# Tuning a nanobody against an Aliivibrio helix-turn-helix protein

Target sequence: MSSRTKEAYYKRMYIAYLISTGRADTQAKIIEVTGLGQRTVYTCIESLSDYGIEVLKQGSVRNQSYSLVSWGLTDPKQISLQIKEVIKHAGCTTLGKY

Starting nanobody: QVQLQESGGGLVQPGGSLRLSCAASGSISDLNVMGWYRQVPGKERELVATIELGDFTSFADSARGRFTISRGNAKNTVYLQMNNLKPEDTAVYYCWSADFLRPNEQTWGQGTQVTVSS

Modelled complex:
Amino acid sequence: MSSRTKEAYYKRMYIAYLISTGRADTQAKIIEVTGLGQRTVYTCIESLSDYGIEVLKQGSVRNQSYSLVSWGLTDPKQISLQIKEVIKHAGCTTLGKY
Amino acid sequence: QVQLQESGGGLVQPGGSLRLSCAASGSISDLNVMGWYRQVPGKERELVATIELGDFTSFADSARGRFTISRGNAKNTVYLQMNNLKPEDTAVYYCWSADFLRPNEQTWGQGTQVTVSS
């Protein structure tokens, strides 16, 4: 797996994980937590359905939030157990550092 | 199914330390991440610190370098050690847990008041 392909996968898994726990359920919170750019976060969320991961957008036009509806075939336990490696390979630079 | 009980809040002078405790009970064998939020009246709750199943820890910028988070030996207790406290750390601190098997489900403790004042 190429470095770019691996990074793209782990970015998406980390974002889905954050949404699922309620820690970062808006684009702004996801940007703040991950350090990823606005376009990258948008692209990751929009492409989660390619991985069988269903995300619902909720709320008013000015107060959009996300809920994770289904993990599909992805095992969130493995994301949690390996979260240090997930953050590392996602190339994230904020709140997860220490 | 998880129930959270906080303790350890109180009044402390600037520069002081406090240790908050959170005891979890119920279905604690579920896949839960745990952590602490805090809330100043009139503002949204903000994340302070989290601890993952594998004991990986994360902190908000305001807490980094001053706070640590740990699990107890029995794994059903989480501690927030707060050092070098400042007046802006004054808030109600809530223990928090999320369940990986039930996406978007969050459990909250009742909160414990921390006041940093001379």

The target is a helix-turn-helix type 11 domain-containing protein from Aliivibrio, possibly just one domain of it. Every structure and binding outcome here is a computed prediction, with no experiment behind it. Residues are numbered sequentially along each chain, without an antibody numbering scheme.

The site centers on two helical stretches of the target, one carrying Y17, S20 and T21 and the other K77, S80, L81, I83, K84 and I87. Target R23 sits in a loop just past the first, and S67 and L68 lie on a nearby strand. The nanobody's CDR2 lies along the second stretch and also reaches target Y17 and R23, while CDR3 runs across the first stretch to the strand. CDR1 and the framework touch the margins.

Each step makes one replacement in the working design, the best nanobody so far, and is judged against it.

## 1. G54N

Binder G54, in CDR2, has no consistent contact with the target. Asparagine gives it a small polar side chain.

The variant ranks far worse, and the model cannot place it on the target with confidence. No lost contact explains this. Glycine may allow a tight backbone turn, or there may be little room for a side chain. G54 stays.

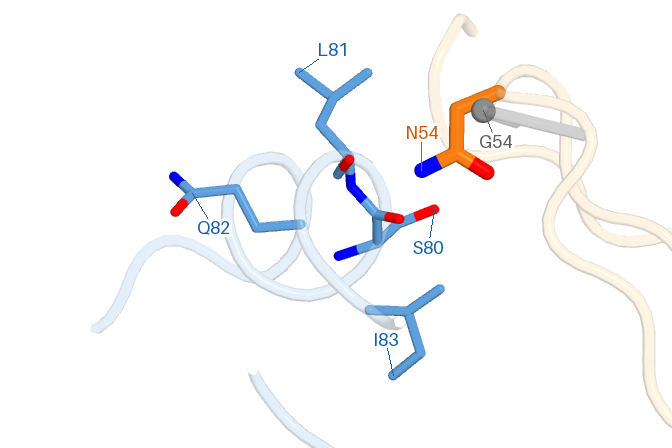
G54N near target S80, L81, Q82 and I83, with the old side chain gray, the new one orange and target residues blue, as in all the close-ups. Here and below, any dashes link polar atoms that lie close in one sampled model; a bond that most other predictions lack is treated as absent in the text.

## 2. F100Y

Binder F100, in CDR3, rests against target Y17 and S80. Tyrosine adds a hydroxyl to the tip of the ring.

This is predicted to impair binding severely, and no reliable complex emerges. The spot is probably too snug for the extra length, or offers the hydroxyl no partner to make up for the water it sheds. The replacement is dropped.

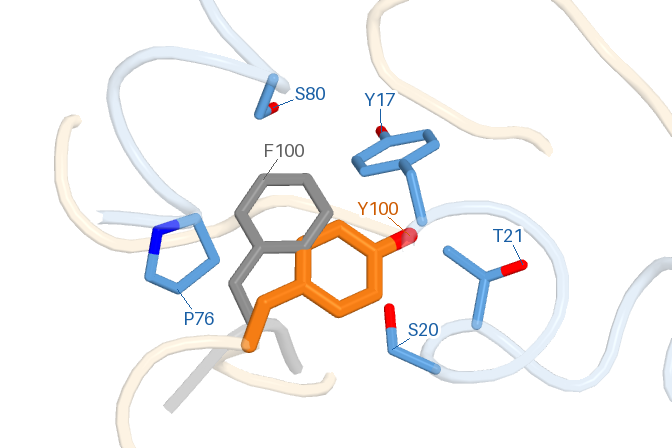
F100Y among target Y17, S20, T21, P76 and S80.

## 3. N104I

Binder N104, in CDR3, lies against target S67 and hydrogen bonds to the backbone of L68, while its own backbone bonds to that of target S20. Isoleucine is similar in size but nonpolar and branched.

The variant ranks far worse, with its docking left uncertain. Isoleucine's side chain cannot hydrogen bond, and its branching may also disturb the backbone pairing. N104 is retained.

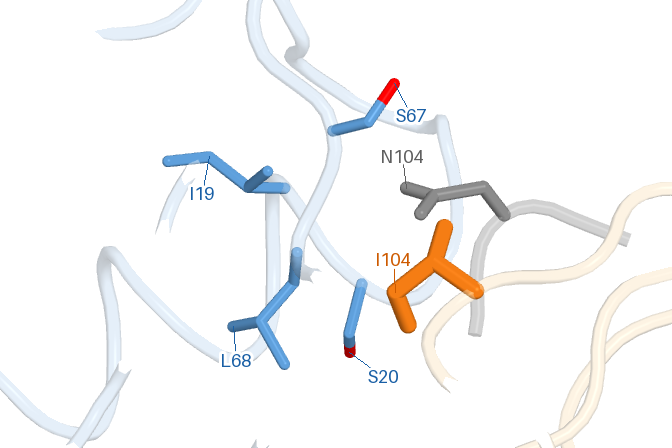
N104I beside target I19, S20, S67 and L68.

## 4. L101Y

Binder L101, also in CDR3, makes no lasting contact with the target. Tyrosine brings a longer, aromatic side chain with a polar tip.

The replacement is predicted to improve binding, and Y101 joins the working design. The new ring only brushes target K77, which now meets binder L53 in place of L31. The loops may settle more favorably around that lysine, but these small changes do not fully explain the gain.

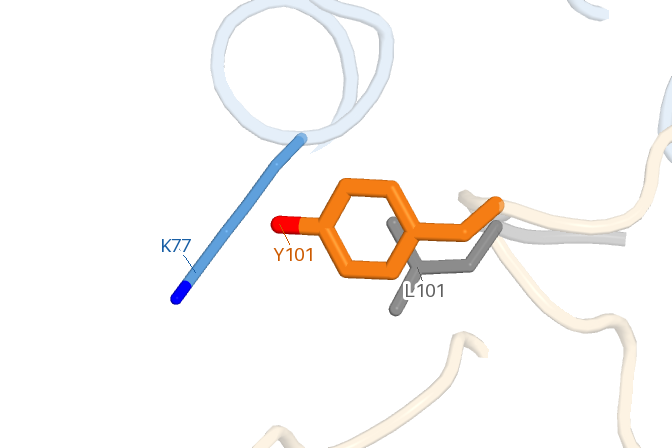
L101Y next to target K77.

## 5. Q106H

Binder Q106, late in CDR3, leans on target T21 in the working design. Histidine swaps its flexible amide for a ring.

The variant ranks worse, so Q106 stays. H106 keeps the T21 contact and even hydrogen bonds to the backbone of target S20 and T21, so the contacts do not account for the result. Extra hydrogen bonds in a model need not mean a better design.

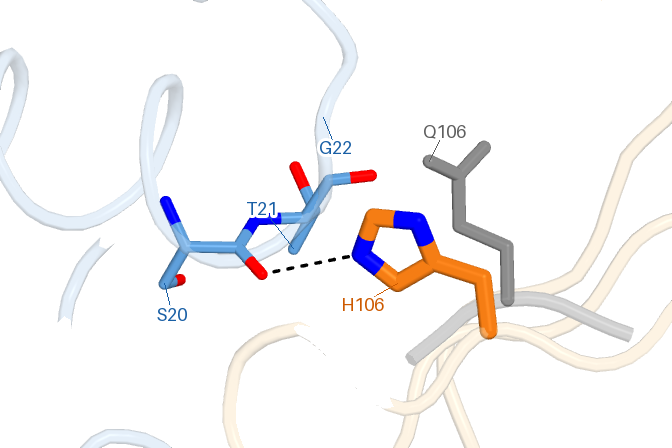
Q106H with target S20, T21 and G22.

## 6. E52Q

Binder E52, in CDR2, forms a salt bridge with target R23, hydrogen bonds to Y17 and S80, and lies against Y17 and I83. Glutamine keeps the shape and removes the charge.

Predicted binding is badly impaired, and the model finds no convincing placement. Since the length is unchanged, the likely loss is the carboxylate, which both pairs with the arginine and accepts hydrogen bonds. E52 remains.

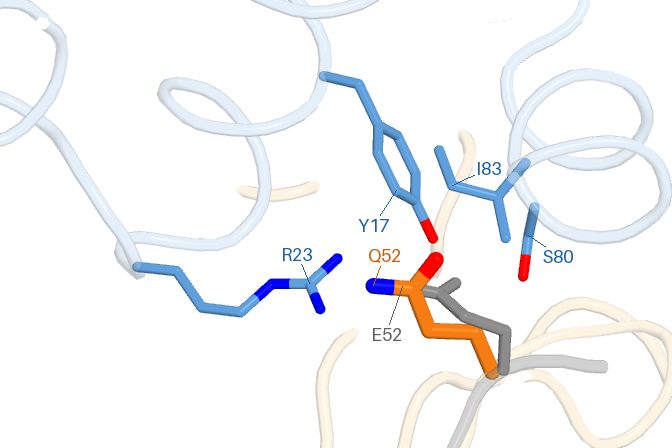
E52Q amid target Y17, R23, S80 and I83.

## 7. E52D

Aspartate keeps the charge of binder E52 but has one carbon less with which to reach target Y17, R23, S80 and I83.

It ranks far worse and is discarded. D52 retains only the hydrogen bond to target Y17. Binder L53 loses its backbone bond to target S80, and binder W96 and A98 come away from target R23 and T21. Binder F56 picks up target Y98, but binder D61 ends up near the like-charged target E32. Together with step 6, this suggests that the position needs both charge and reach.

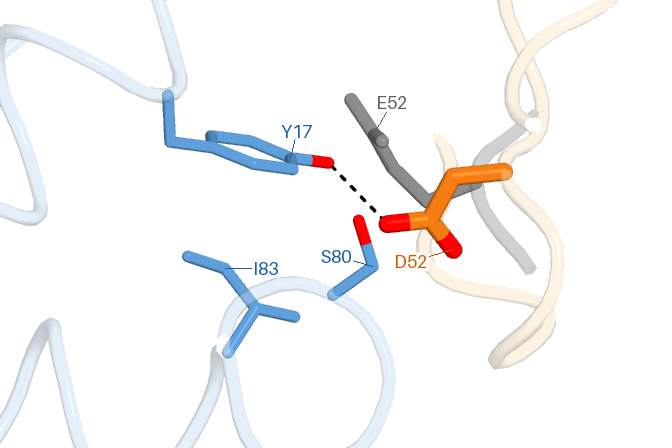
E52D with target Y17, S80 and I83.

## 8. F56P

Binder F56, in CDR2, covers target I83, K84 and I87 on one helix face. Proline removes the aromatic ring and constrains the backbone.

The variant ranks far worse and has no dependable docked structure. Uncovering the greasy patch and distorting the loop are both plausible causes, and this replacement cannot separate them. F56 is kept.

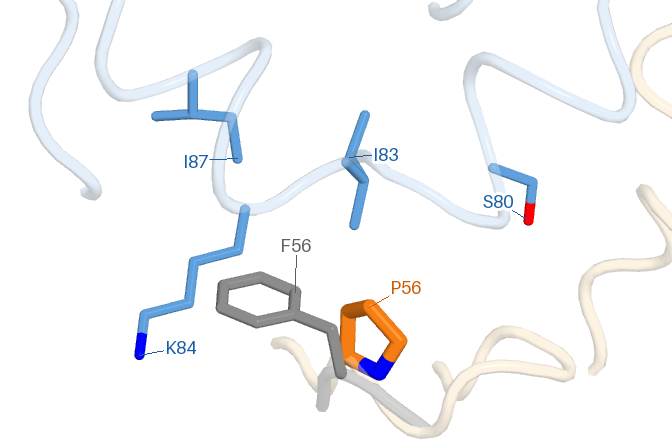
F56P facing target S80, I83, K84 and I87.

## 9. F59R

Binder F59, at the end of CDR2, only grazes target K97 in the working design. Arginine puts a long, positively charged side chain there.

Predicted binding is essentially unchanged, and the working design keeps F59. R59 lies against target Y98, near the end of that chain. Tolerance of such different chemistry suggests a peripheral position that contributes little.

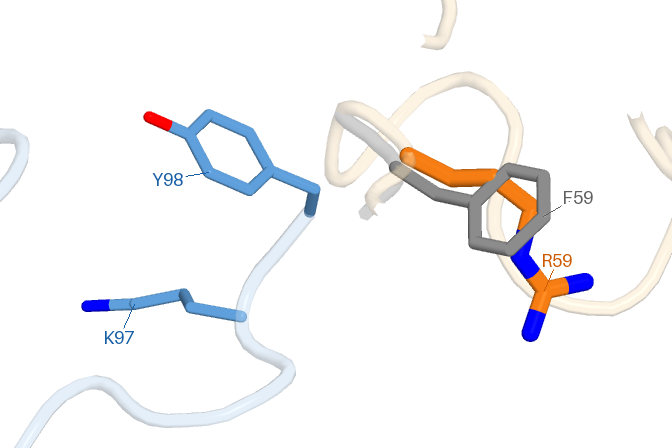
F59R near target K97 and Y98.

## 10. S58F

Neighboring binder S58 touches target Y98. Phenylalanine replaces its small polar side chain with a large nonpolar one.

The design ranks far worse, and S58 stays. F58 still touches target Y98 and now reaches R23 too. It may crowd the arginine that binder E52 pairs with, although the contacts show no broken interaction to confirm that.

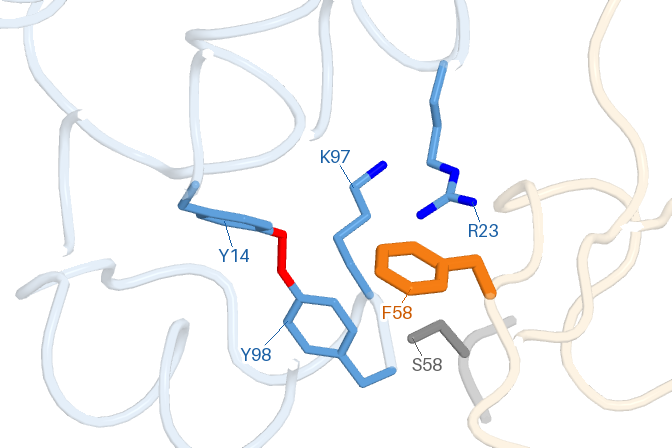
S58F with target Y14, R23, K97 and Y98.

## 11. D30S

Binder D30, in CDR1, makes a salt bridge with target K77. Serine is shorter and neutral.

The replacement is predicted to impair binding and is not kept. S30 has no regular contact with the target, so the lost charge pair is the likely cost. The penalty is smaller than at binder E52, as might be expected of a salt bridge nearer the rim.

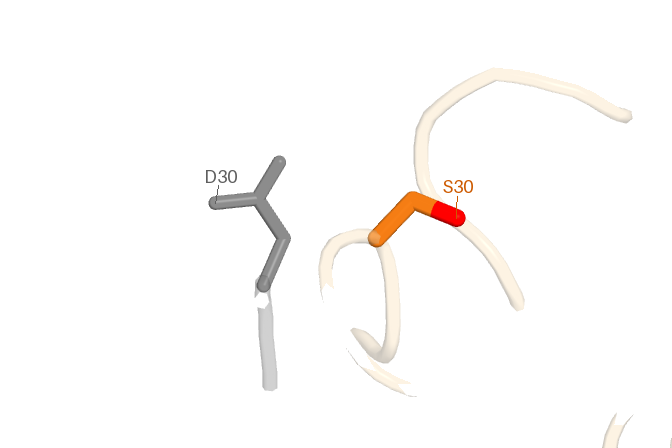
The D30S replacement, with no target residue close enough to be drawn.

## 12. L53T

Binder L53, in CDR2, nestles against target K77, S80 and L81, and its backbone hydrogen bonds to S80. Threonine is shorter, partly polar and branched next to the backbone.

The variant ranks far worse and is set aside. T53 just skims target S80, without the backbone bond, and binder F100 loses its contact with target K77. Leucine's nonpolar reach probably helps hold this loop against the helix.

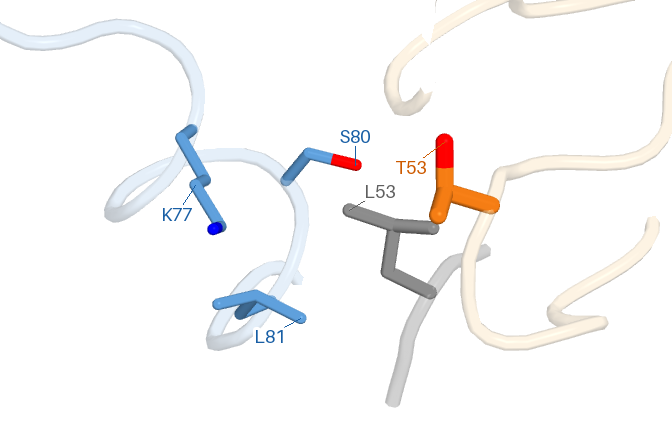
L53T against target K77, S80 and L81.

## 13. L53G

Glycine removes altogether the side chain that binder L53 lays on target K77, S80 and L81.

This ranks worse, though less so than threonine, and L53 stays. G53 no longer engages the target. Binder E52 loses its hydrogen bond to target S80, and binder N104 its side contact with target L68. Binder L31 and Y101 close in on target K77, apparently without making up for the missing leucine.

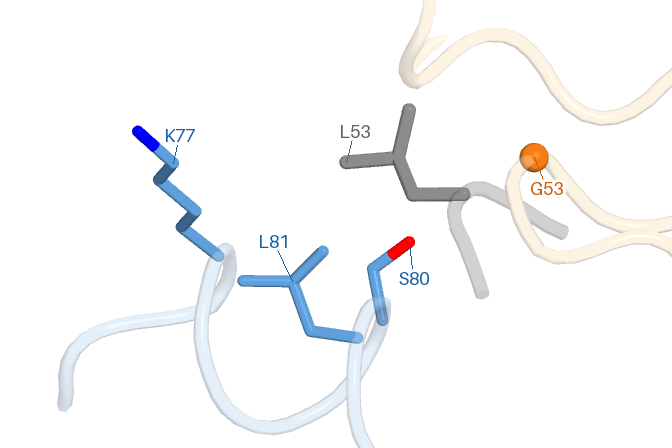
L53G by target K77, S80 and L81.

## 14. L53S

Serine offers a small, unbranched, polar side chain where binder L53 meets the same target K77, S80 and L81.

Predicted binding is impaired, so leucine is again retained. S53 makes only a glancing contact with target S80, and a new backbone bond between binder F59 and target Y98 does not compensate. All three substitutes give up leucine's nonpolar bulk. Threonine's larger penalty may come from its branching, since size alone cannot explain it.

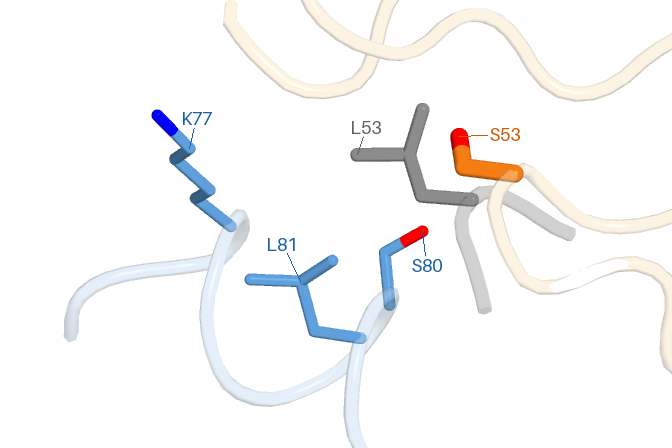
L53S alongside target K77, S80 and L81.

## 15. G54D

In the working design, binder G54 sits at the very edge of contact with target S80 and L81. Aspartate adds a short, negatively charged side chain.

The variant ranks far worse, and its position on the target is unresolved. The neutral asparagine fared similarly, so charge is unlikely to be the main problem. The replacement is rejected.

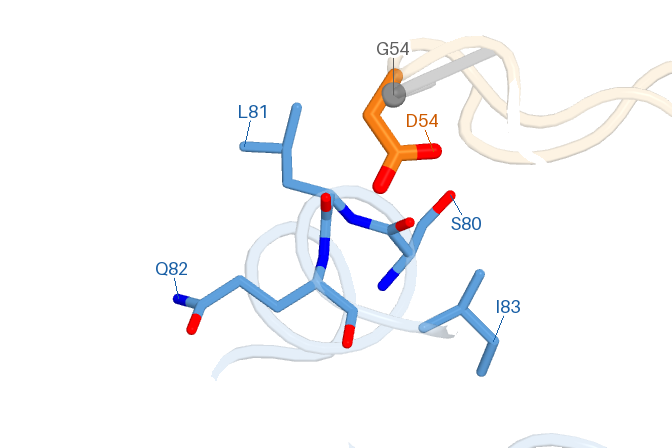
G54D near target S80, L81, Q82 and I83.

## 16. G54F

Phenylalanine puts a large nonpolar ring at binder G54, within reach of target S80 and L81.

It is predicted to impair binding greatly, and glycine stays. F54 does settle on both residues, but the nanobody shifts. Binder E52 gives up target S80 and I83 while gaining T21, and binder L47 leaves target R23. Binder F100 gains a backbone hydrogen bond with target W71, and binder Y101 presses on target K77. With polar, charged and aromatic side chains all costly, the original fit seems to depend on glycine's small size or backbone freedom.

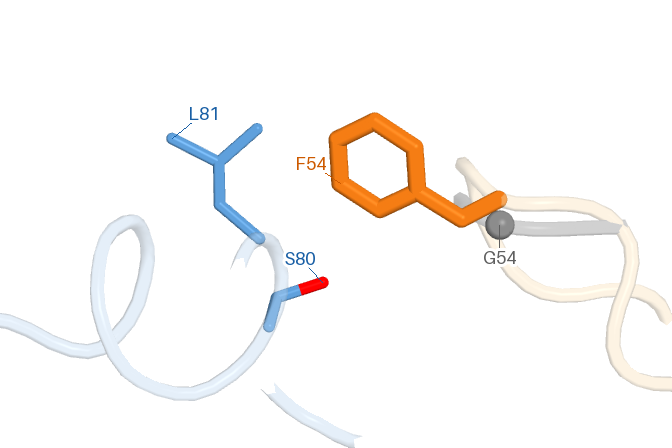
G54F with target S80 and L81.

## 17. F100L

Binder F100 now contacts target Y17, P76, K77 and S80. Leucine is also nonpolar, but smaller and more flexible.

The variant ranks better, and L100 enters the working design. It touches only target Y17 and P76, while binder L31 and Y101 both rest on target K77 and binder T50 hydrogen bonds to target R23. The smaller side chain probably fills the spot while letting its neighbors seat better, which also fits the poor showing of the larger tyrosine.

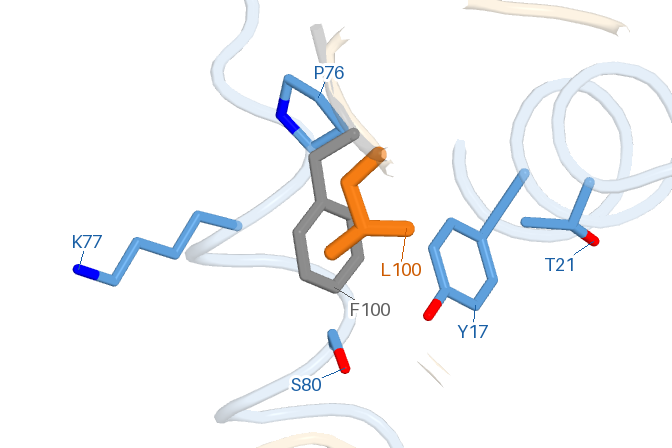
F100L among target Y17, T21, P76, K77 and S80.

## 18. L100G

Binder L100 sits on target Y17 and P76. Glycine takes the reduction in size to its limit.

The design ranks far worse, and the model cannot settle on a complex. Glycine likely leaves a nonpolar gap and loosens CDR3. The position appears to suit a medium hydrophobic side chain, and L100 is kept.

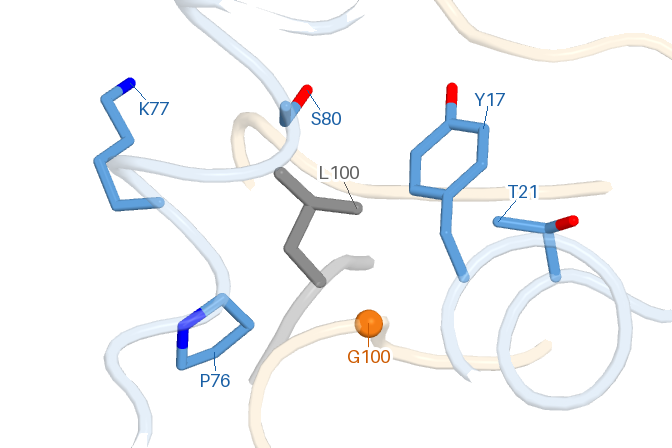
L100G in the setting of target Y17, T21, P76, K77 and S80.

## 19. E52D

Aspartate is tried again, now with L100 in place. Binder E52 still bonds to target Y17 and S80, lies against Y17 and I83, and pairs with R23.

The replacement is predicted to impair binding heavily, and E52 stays. As before, D52 holds only the hydrogen bond to target Y17. Binder L47 loses target R23, while binder P103 gains target S20. The shorter acid seems unable to span its partners in either background.

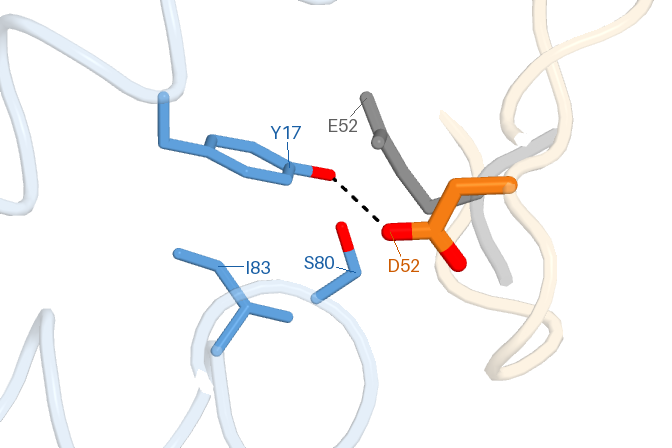
E52D beside target Y17, S80 and I83.

## The best design

The best design is the one from step 17, carrying L101Y and F100L.

Final sequence: QVQLQESGGGLVQPGGSLRLSCAASGSISDLNVMGWYRQVPGKERELVATIELGDFTSFADSARGRFTISRGNAKNTVYLQMNNLKPEDTAVYYCWSADLYRPNEQTWGQGTQVTVSS

It ranks far better than the start, and its interface is predicted with confidence. In this model, binder Y101 hydrogen bonds to target D75 and lies against P76 and K77, and binder framework residue E44 forms a salt bridge with target K29.

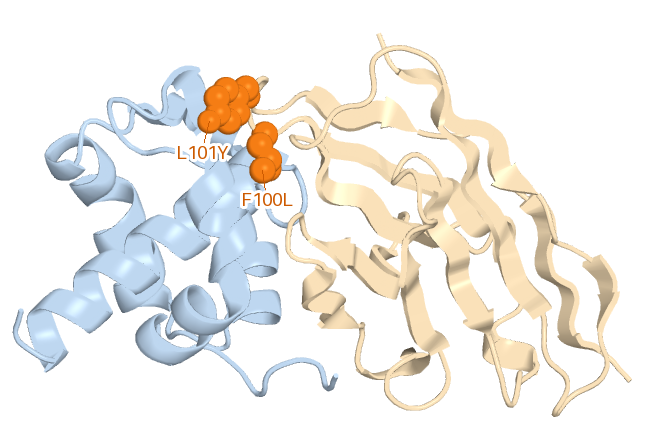
The final complex, with the target pale blue, the binder pale orange and the side chains that differ from the start as orange spheres.

## What this target wants

The predictions favor glutamate at binder position 52, with the charge and length to link target R23, Y17 and S80. Around it, they favor leucine at 53 against target K77, S80 and L81, glycine at 54, and phenylalanine at 56 over target I83, K84 and I87, though only proline was tried in its place.

In CDR3, they favor a medium nonpolar side chain at 100 against target Y17 and P76, tyrosine at 101 beside target D75 and K77, and asparagine at 104 to bond with the target backbone. In CDR1, an acid at 30 suits target K77. Binder L47, T50 and W96 around target R23, A98 on target T21, and P103 on target L68 also form part of the interface but were never varied. Binder position 59 looks tolerant.

The predictions argue against shortening or neutralizing binder 52, shrinking 53, adding a side chain at 54, and putting bulk at 58. They also disfavor tyrosine or glycine at 100, isoleucine at 104 and histidine at 106. New contacts alone are a poor guide here, since several variants gain them and still rank worse.